Target, an N-acetyltransferase from a Clostridiales bacterium (possibly a single domain of it): MDEVSIEFKGNKSVAFVGDSEIGVCEFNVLDGKWIIVHTEVNSNYRGSGIAKKLLDRVVAEARNKNIKIIPKCEYAIKVMVGKNEYSDVIE

Starting design, a 91-residue minibinder: MQIIRARVRRRGPNGREETLYIHFRVRPNEVEITIYDDATDDLLYQGIFEGPDAWEKTAEVLAKYIPHGRELVELVRELAERGLDYSFDNL

Backbone model:
């Protein structure tokens, strides 16, 4: 059983299995807001919802800091825009 | 902005054939590439590249996922430079 942990590290969330990094969601800072620009998930870990978990970890941090997210990249738009779950954190 | 999409078959990590769904969103001086598992909609990669190296960086990424990825990016660039949206449904 592969257990995935998600850590927040500066400008990104990172997914691990053991010591191996298997995914990342990165953002840039613009005028105090966070812009999601890059997500990557190791092909061997498809089907576990890791991309969403990575994004949600960034969202949780933004909420904790009272920061708004600009969902610029296609994936962030697909997941966040028009969804009640994210309405409090979208710029 | 030009939108070009491709469904491309490859041999997956388990040796079975799989289809990737690749989206390109192209603006002046910017290329965005998004790669999904076509069957599950799981995200594998999302990146946004700006500047004169944007197409080369896009090609470097896609070459990691599919055979002849650089050739596909060259074709996508040509279509985008001509202002064409397009979908390759069976590569």
């Amino acid at each position: 059983m592969d257990e995935v942990s998600i850590e927040f590290k500066g400008n990104k969330s990172v997914a691990f299995v053991g010591d191996s990094e298997i995914g990342v969601c990165e953002f840039n800072v613009l005028d105090g807001k966070w812009i999601i620009v890059h997500t990557e998930v190791n092909s061997n870990y498809r089907g576990s919802g890791i991309a969403k978990k990575l994004l949600d970890r960034v969202v949780a941090e933004a909420r904790n800091k009272n920061i708004k997210i600009i969902p610029k990249c296609e994936y962030a738009i697909k997941v966040m825009v028009g969804k009640n779950e994210y309405s409090d954190v979208i710029e | 902005m030009q939108i070009i999409r491709a469904r491309v078959r490859r041999r997956g990590p388990n040796g079975r054939e799989e289809t990737l769904y690749i989206h390109f969103r192209v603006r002046p001086n910017e290329v965005e590439i998004t790669i999904y598992d076509d069957a599950t909609d799981d995200l594998l990669y999302q990146g946004i590249f700006e500047g004169p190296d944007a197409w080369e960086k896009t090609a470097e990424v896609l070459a990691k996922y599919i055979p002849h990825g650089r050739e596909l990016v060259e074709l996508v660039r040509e279509l985008a430079e001509r202002g064409l949206d397009y979908s390759f449904d069976n590569l």

The site centers on a target strand running from Ile36 to Val41. Beside it lie a loop carrying Arg46 and Gly47, the helical Ala51, and a stretch where Lys72 and Cys73 lead into a helix bearing Glu74, Tyr75, Ile77 and Lys78. The binder starts with its fourth strand paired to the target strand and side chains from its second and third strands facing Lys72 to Glu74.

All structures and binding outcomes here are computed, and none has been checked by experiment. Each step modifies the incumbent, meaning the best design so far.

## Step 1: Glu32

Versus the incumbent, the p.Glu32Lys variant is predicted to be a much weaker binder. Glu32, on the binder's third strand, rests against target Cys73 and hydrogen-bonds to the backbone of Glu74. With lysine, no reliable complex emerges. Although it removes a like-charge pairing with Glu74, lysine cannot accept a backbone hydrogen bond, which may matter more.

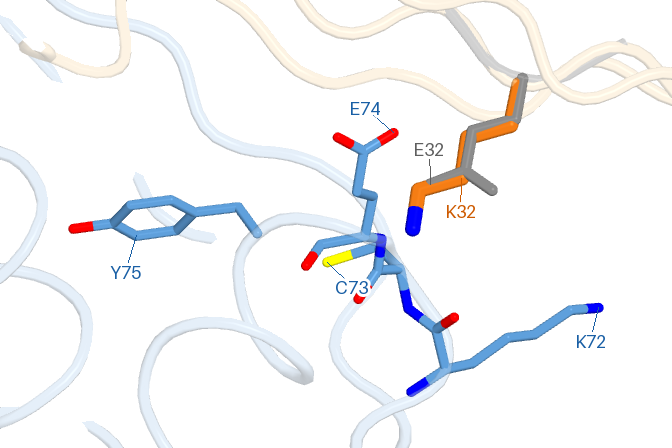
Binder p.Glu32Lys, overlaid on the earlier pose near target Lys72 to Tyr75, with the old side chain gray, the new one orange and target residues blue. Only one of the repeated predictions is pictured each time, with dashes for its possible hydrogen bonds; only those that persist from model to model count as bonds in the text.

## Step 2: Arg25 and Glu32

With p.Arg25Ser and p.Glu32Phe, the binder is expected to bind far less strongly. Arg25, on its second strand, lies against target Glu74. Serine has much less reach, phenylalanine cannot reproduce Glu32's hydrogen bond, and the binding mode becomes uncertain. Either substitution could be responsible.

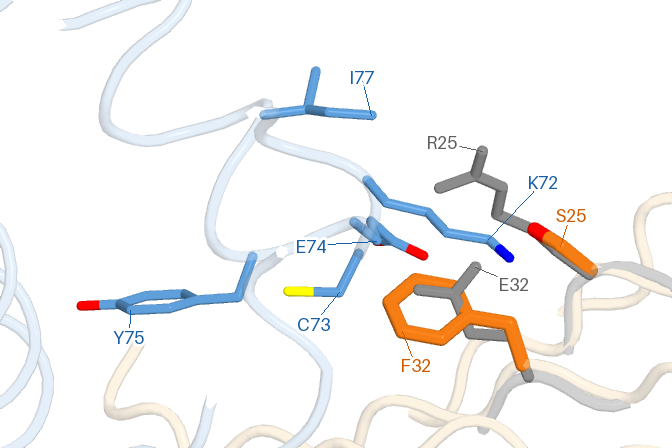
Binder p.Arg25Ser and p.Glu32Phe, overlaid on the earlier pose near target Lys72 to Tyr75 and Ile77.

## Step 3: Asp42

The p.Asp42Asn substitution likely gives a better binder than the incumbent, by prediction. This loop residue keeps its contact with target Arg46, while its hydrogen bond shifts from the backbone of target Gly47 to that of Arg46. An amide can donate as well as accept, which may suit this loop.

Elsewhere, binder Arg25 and Gln46 gain hydrogen bonds to the backbones of target Lys72 and Val37 respectively, while binder His23 loses its bond to target Glu74. The benefit may therefore be distributed. Asn42 is carried forward.

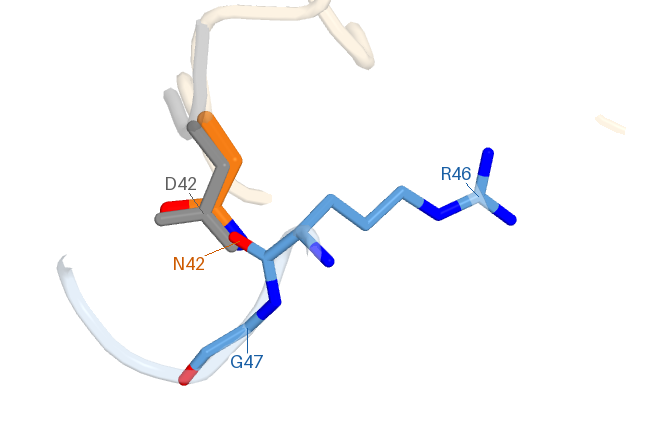
Binder p.Asp42Asn beside target Arg46 and Gly47.

## Step 4: Tyr36

After p.Tyr36Phe, modelled binding moves sharply downward. Tyr36, on the binder's third strand, lies against target Glu74 and hydrogen-bonds to it, whereas phenylalanine only grazes target Lys78. Binder His23 regains its bond to Glu74, but the bonds gained by Arg25 and Gln46 in step 3 disappear. Since only a hydroxyl is removed, that group probably helps position the whole sheet.

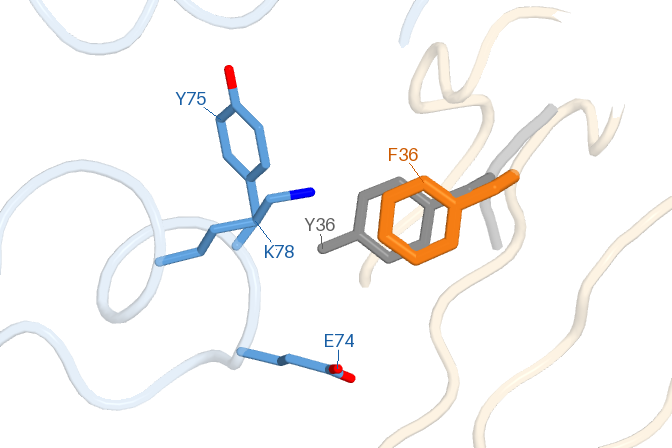
Binder p.Tyr36Phe with target Glu74, Tyr75 and Lys78.

## Step 5: Arg25 and Arg27

Against the incumbent, the variant with p.Arg25Gln and p.Arg27Asp is predicted to be the weaker binder. On the binder's second strand, Arg25 bonds to the backbone of target Lys72 and leans on Glu74, while Arg27 just brushes Lys72. Neither replacement holds a lasting contact, even though aspartate complements lysine in charge. Lost reach is a plausible cause, but the two effects cannot be separated.

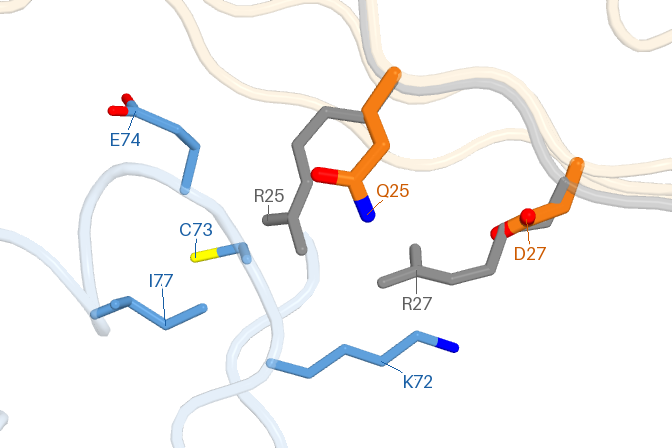
Binder p.Arg25Gln and p.Arg27Asp near target Lys72, Cys73, Glu74 and Ile77.

## Step 6: Pro13

Given p.Pro13Glu, the binder is expected to bind about as strongly as before. This loop proline skims target Ser43, Asn44 and Arg46. Glutamate skims only Ser43 and Asn44 and forms no salt bridge with Arg46, so the position seems peripheral. The incumbent stays.

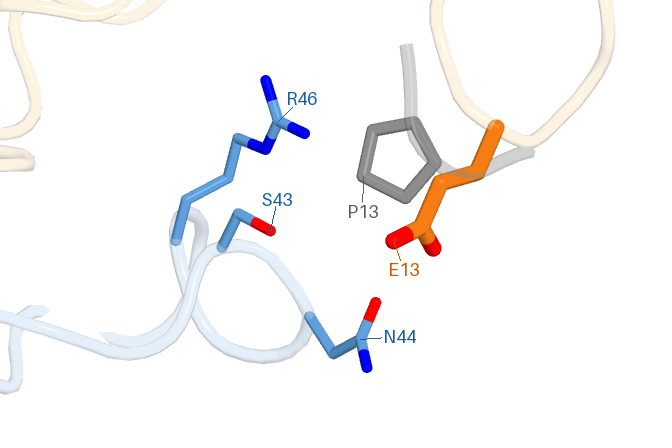
Binder p.Pro13Glu near target Ser43, Asn44 and Arg46.

## Step 7: Gln46 and Ile48

Together, p.Gln46Arg and p.Ile48Ser yield a predicted binder far poorer than the incumbent. Both sit on the pairing strand. Gln46 hydrogen-bonds to target Val37 and Thr39 and contacts His38 and Cys73. Ile48 pairs with the Val37 backbone and covers Lys72 and Cys73. The variant has no dependable pose, perhaps because arginine fits the glutamine's space badly, serine strips away nonpolar cover, or both.

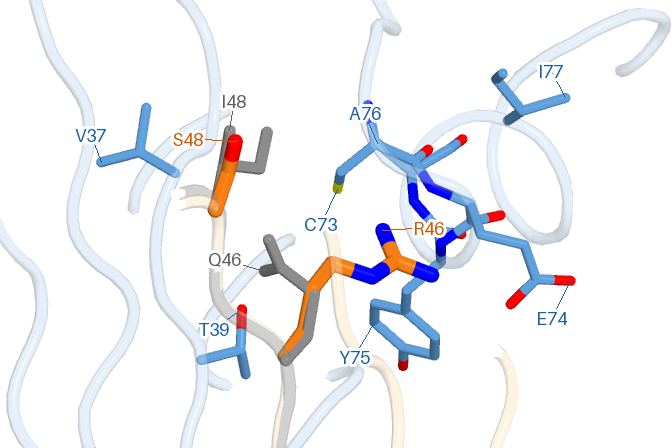
Binder p.Gln46Arg and p.Ile48Ser, overlaid on the earlier pose near target Val37, Thr39 and Cys73 to Ile77.

## Step 8: Arg27

Computed binding falls after p.Arg27Lys. Where the binder's arginine only brushes target Lys72, lysine brings its positive charge close to it, and binder Ile48 loses contact with Lys72. Repulsion may account for the decline, although step 5 gives no sign that an acid here is useful.

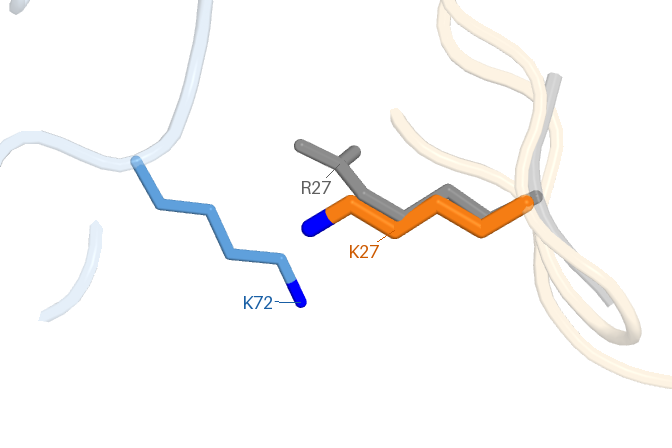
Binder p.Arg27Lys beside target Lys72.

## Step 9: Gly47 and Ile48

Compared with the incumbent, the p.Gly47Ala and p.Ile48Val variant is probably the weaker binder, as modelled. Alanine, like the binder's glycine, makes only glancing contact with target Val37 and His38. Valine keeps the backbone pairing with Val37 but no longer reaches Lys72 and Cys73. That missing nonpolar contact is the more visible explanation, though neither substitution is tested alone.

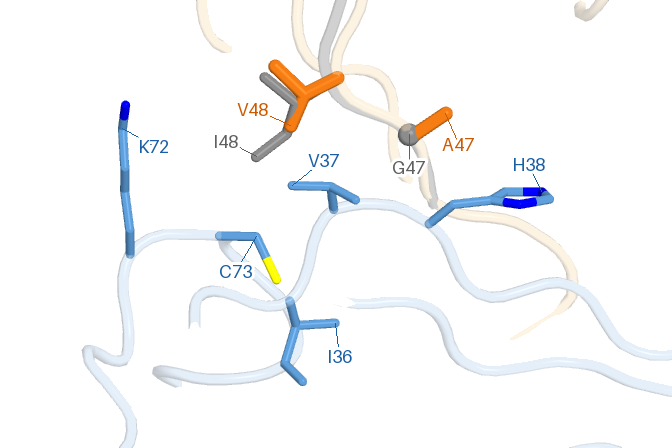
Binder p.Gly47Ala and p.Ile48Val with target Ile36 to His38, Lys72 and Cys73.

## Step 10: Glu30

If the binder takes p.Glu30Asn, it is expected to bind less strongly. Glu30, on its third strand, forms a salt bridge with target Lys72, and the shorter, neutral asparagine finds no stable partner. Binder Arg27 takes over the Lys72 backbone bond from Arg25, and Ile48 loses contact with Lys72 and Cys73. The salt bridge appears to steady this end of the interface.

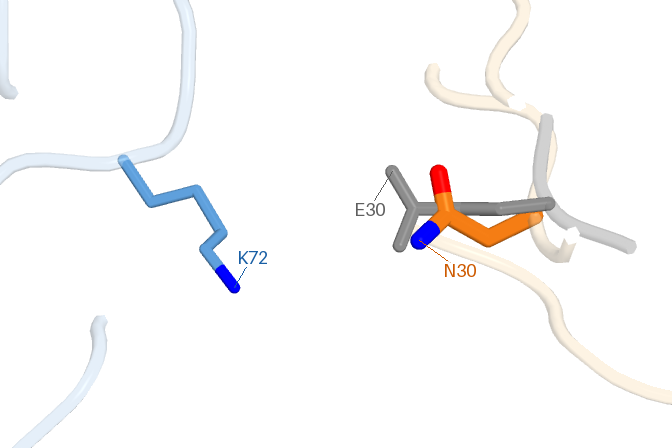
Binder p.Glu30Asn beside target Lys72.

## Step 11: Gln46

On its own, p.Gln46Leu makes for a much poorer predicted binder. The binder's glutamine engages target Val37 and Thr39 through hydrogen bonds, and with leucine no credible complex is found. Leucine is similar in size and could in principle keep the backbone pairing, which suggests that the side-chain amide is what counts.

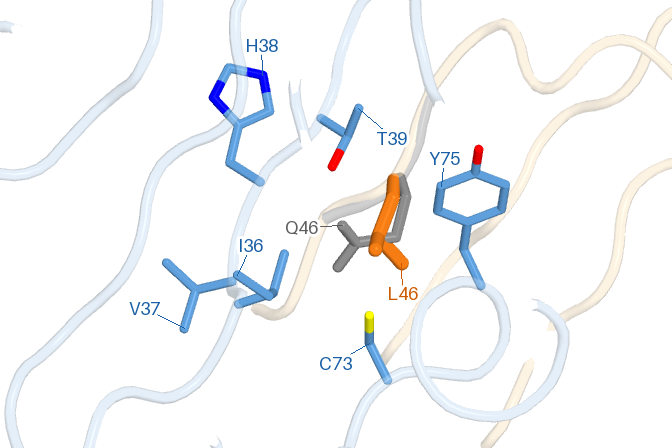
Binder p.Gln46Leu, overlaid on the earlier pose near target Ile36 to Thr39, Cys73 and Tyr75.

## Step 12: Pro13 and Tyr45

With p.Pro13Glu and p.Tyr45Asp, modelled binding drops steeply. The binder's placement becomes uncertain, and because the Pro13 substitution makes little difference alone, suspicion falls on position 45. Tyr45 lies across target His38 and Glu40 from the pairing strand. Aspartate removes that broad surface, would put an acid near Glu40, and is a poor strand former.

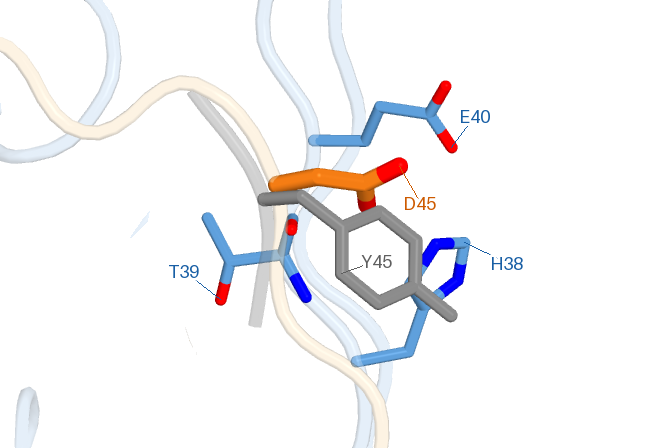
Binder p.Tyr45Asp, overlaid on the earlier pose near target His38, Thr39 and Glu40.

## Step 13: Arg25

Next to the incumbent, the p.Arg25Asp variant is predicted to bind more weakly. The binder gives up its bond to the target Lys72 backbone and keeps only a faint contact with Glu74. Farther away, binder Asn42 lets go of target Arg46. Like charge may contribute, but neutral glutamine also loses these local contacts in step 5, pointing to arginine's length and donor groups.

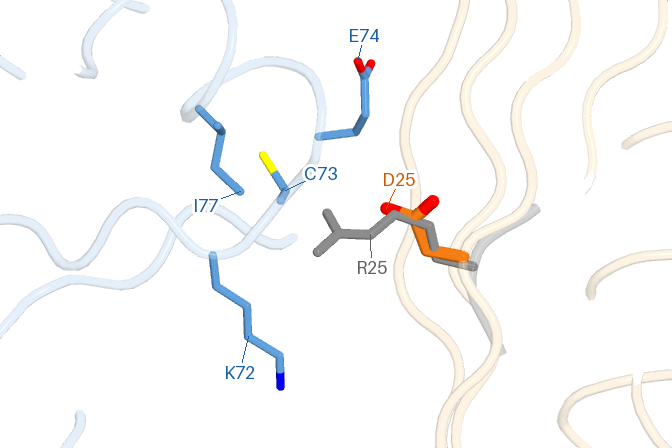
Binder p.Arg25Asp near target Lys72, Cys73, Glu74 and Ile77.

## Step 14: Glu18 and Glu32

Once it carries p.Glu18Asp and p.Glu32Val, the binder is expected to bind much less strongly. Glu18, on its second strand, forms a salt bridge with target Arg46 that aspartate may be too short to keep. Valine cannot accept Glu32's hydrogen bond from the target Glu74 backbone. No trustworthy pose remains to show which matters more.

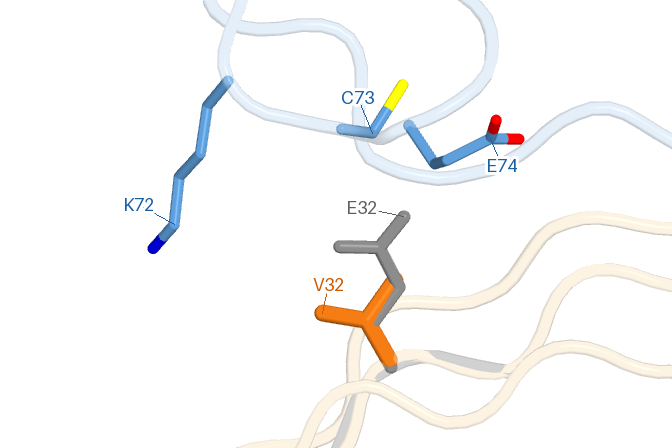
Binder p.Glu32Val, overlaid on the earlier pose near target Lys72, Cys73 and Glu74.

## Step 15: Glu32 and Leu44

Combining p.Glu32Lys with p.Leu44Tyr gives a far poorer binder in the prediction. Binder Leu44 pairs with the backbone of target Val41 and rests on Arg46, but the variant has no well-defined placement. Lys32 alone has that effect on the starting design, so little can be concluded about tyrosine at position 44.

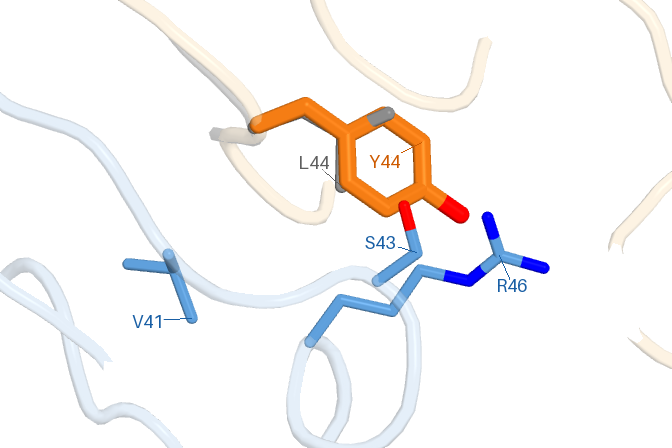
Binder p.Leu44Tyr, overlaid on the earlier pose near target Val41, Ser43 and Arg46.

## Step 16: Thr34 and Gln46

Following p.Thr34Val and p.Gln46Ile, computed binding moves far downward. Thr34, on the binder's third strand, hardly meets target Glu74, whereas Gln46 is closely engaged with Val37 and Thr39. The resulting pose is unreliable. Loss of the amide could suffice, as with leucine, though the valine's share is unknown.

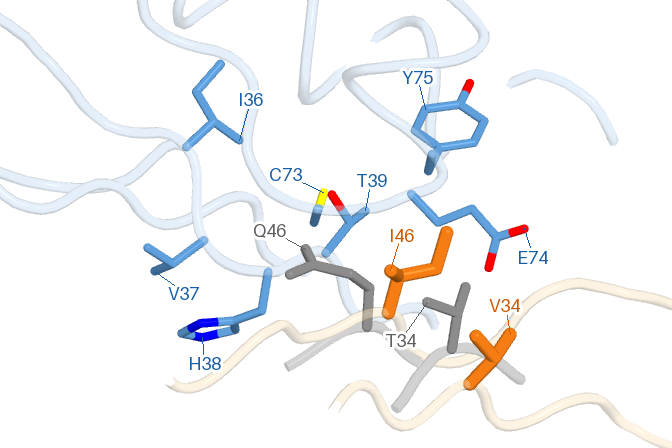
Binder p.Thr34Val and p.Gln46Ile with target Ile36 to Thr39 and Cys73 to Tyr75.

## Step 17: His23 and Gly47

Versus the incumbent, the variant with p.His23Ser and p.Gly47Asn is predicted to be the stronger binder. On the binder's second strand, His23 only grazes target Glu74, while serine hydrogen-bonds to it. On the pairing strand, asparagine lies against target His38, which glycine scarcely reaches.

Binder Arg5 also gains a salt bridge to Glu74, possibly because serine leaves more room, and Tyr36 keeps its hydrogen bond but loses its packing there. Neither substitution can be credited alone, and both are carried forward.

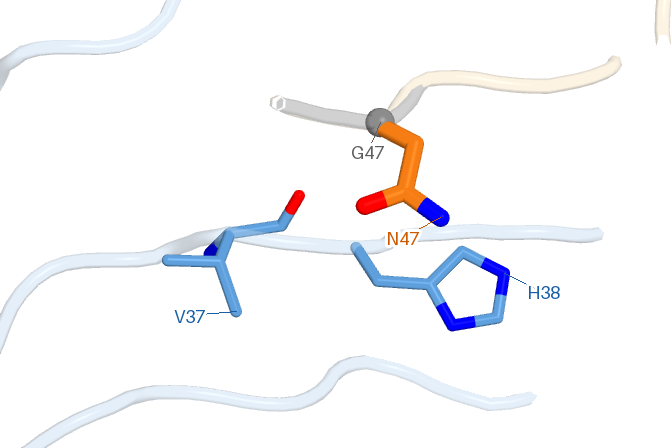
Binder p.Gly47Asn beside target Val37 and His38.

## Step 18: Ser23 and Ile48

With p.Ser23Phe and p.Ile48Ser, the binder is expected to bind far less strongly than the new incumbent. Phenylalanine removes the hydroxyl that bonds to target Glu74, and serine removes the bulk that covers target Lys72 and Cys73. The complex is no longer well defined. This fits the earlier results for smaller residues at position 48, but does not isolate it.

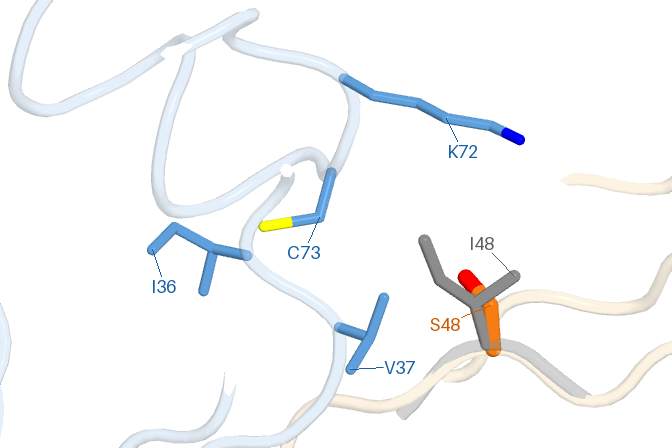
Binder p.Ile48Ser, overlaid on the earlier pose near target Ile36, Val37, Lys72 and Cys73.

## Step 19: Glu32 and Gln46

The pairing of p.Glu32Lys and p.Gln46Trp produces a much poorer predicted binder. Both original binder residues contact target Cys73 and hydrogen-bond to nearby target backbone, and no convincing pose survives their replacement. Tryptophan may be too bulky, but Lys32 could explain the result by itself.

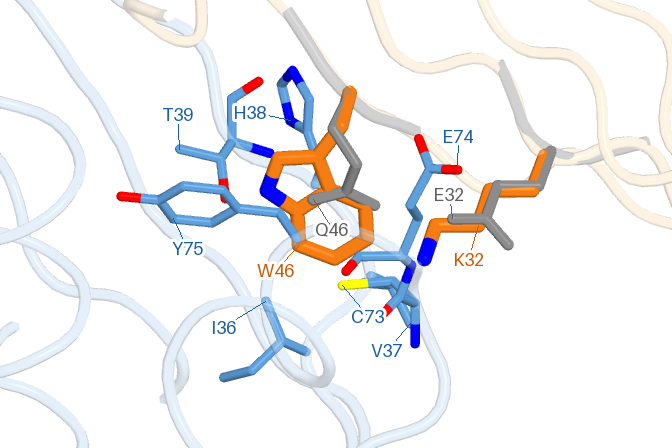
Binder p.Glu32Lys and p.Gln46Trp, overlaid on the earlier pose near target Ile36 to Thr39 and Cys73 to Tyr75.

## The resulting design

The best design is that of step 17, carrying p.His23Ser, p.Asp42Asn and p.Gly47Asn. It is predicted to bind far better than the start, with a confidently modelled interface.

Final sequence: MQIIRARVRRRGPNGREETLYISFRVRPNEVEITIYDDATDNLLYQNIFEGPDAWEKTAEVLAKYIPHGRELVELVRELAERGLDYSFDNL

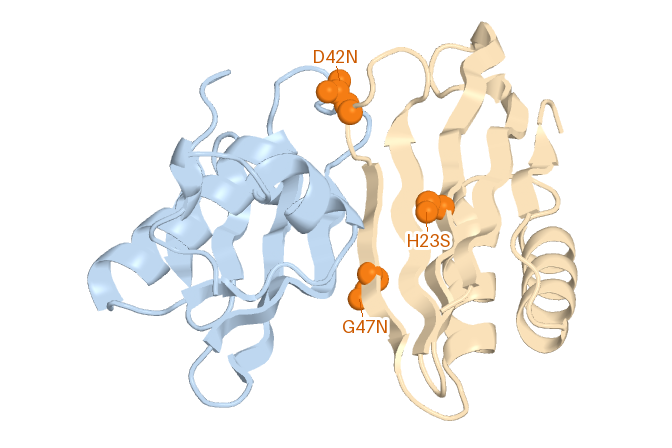
The final complex, with the target pale blue, the binder pale orange and side chains that differ from the start as orange spheres.

## What the target wants

The predictions favor a binder strand paired with target Val37, Thr39 and Val41. Along it, they favor a broad aromatic at binder position 45, glutamine's amide at 46 and isoleucine's nonpolar bulk at 48, although the evidence for 45 and 48 comes from double substitutions. Binder Leu43 contacts target Thr39, Ala51 and Tyr75 but is untested.

Around target Glu74, the preferred arrangement is Glu32 accepting a backbone hydrogen bond, Tyr36 supplying a hydroxyl, and Arg25 and Arg5 supplying long, basic side chains. Ser23 and Asn47 are supported as a pair. Target Lys72 is best met by binder Glu30, and target Arg46 by a neutral amide at 42, alongside salt bridges from Glu18 and Asp37.

The predictions argue against nonpolar residues at binder position 46, lysine at 27 or 32, acids at 25 or 45, smaller side chains at 48, and removing either the charge at 30 or the hydroxyl at 36.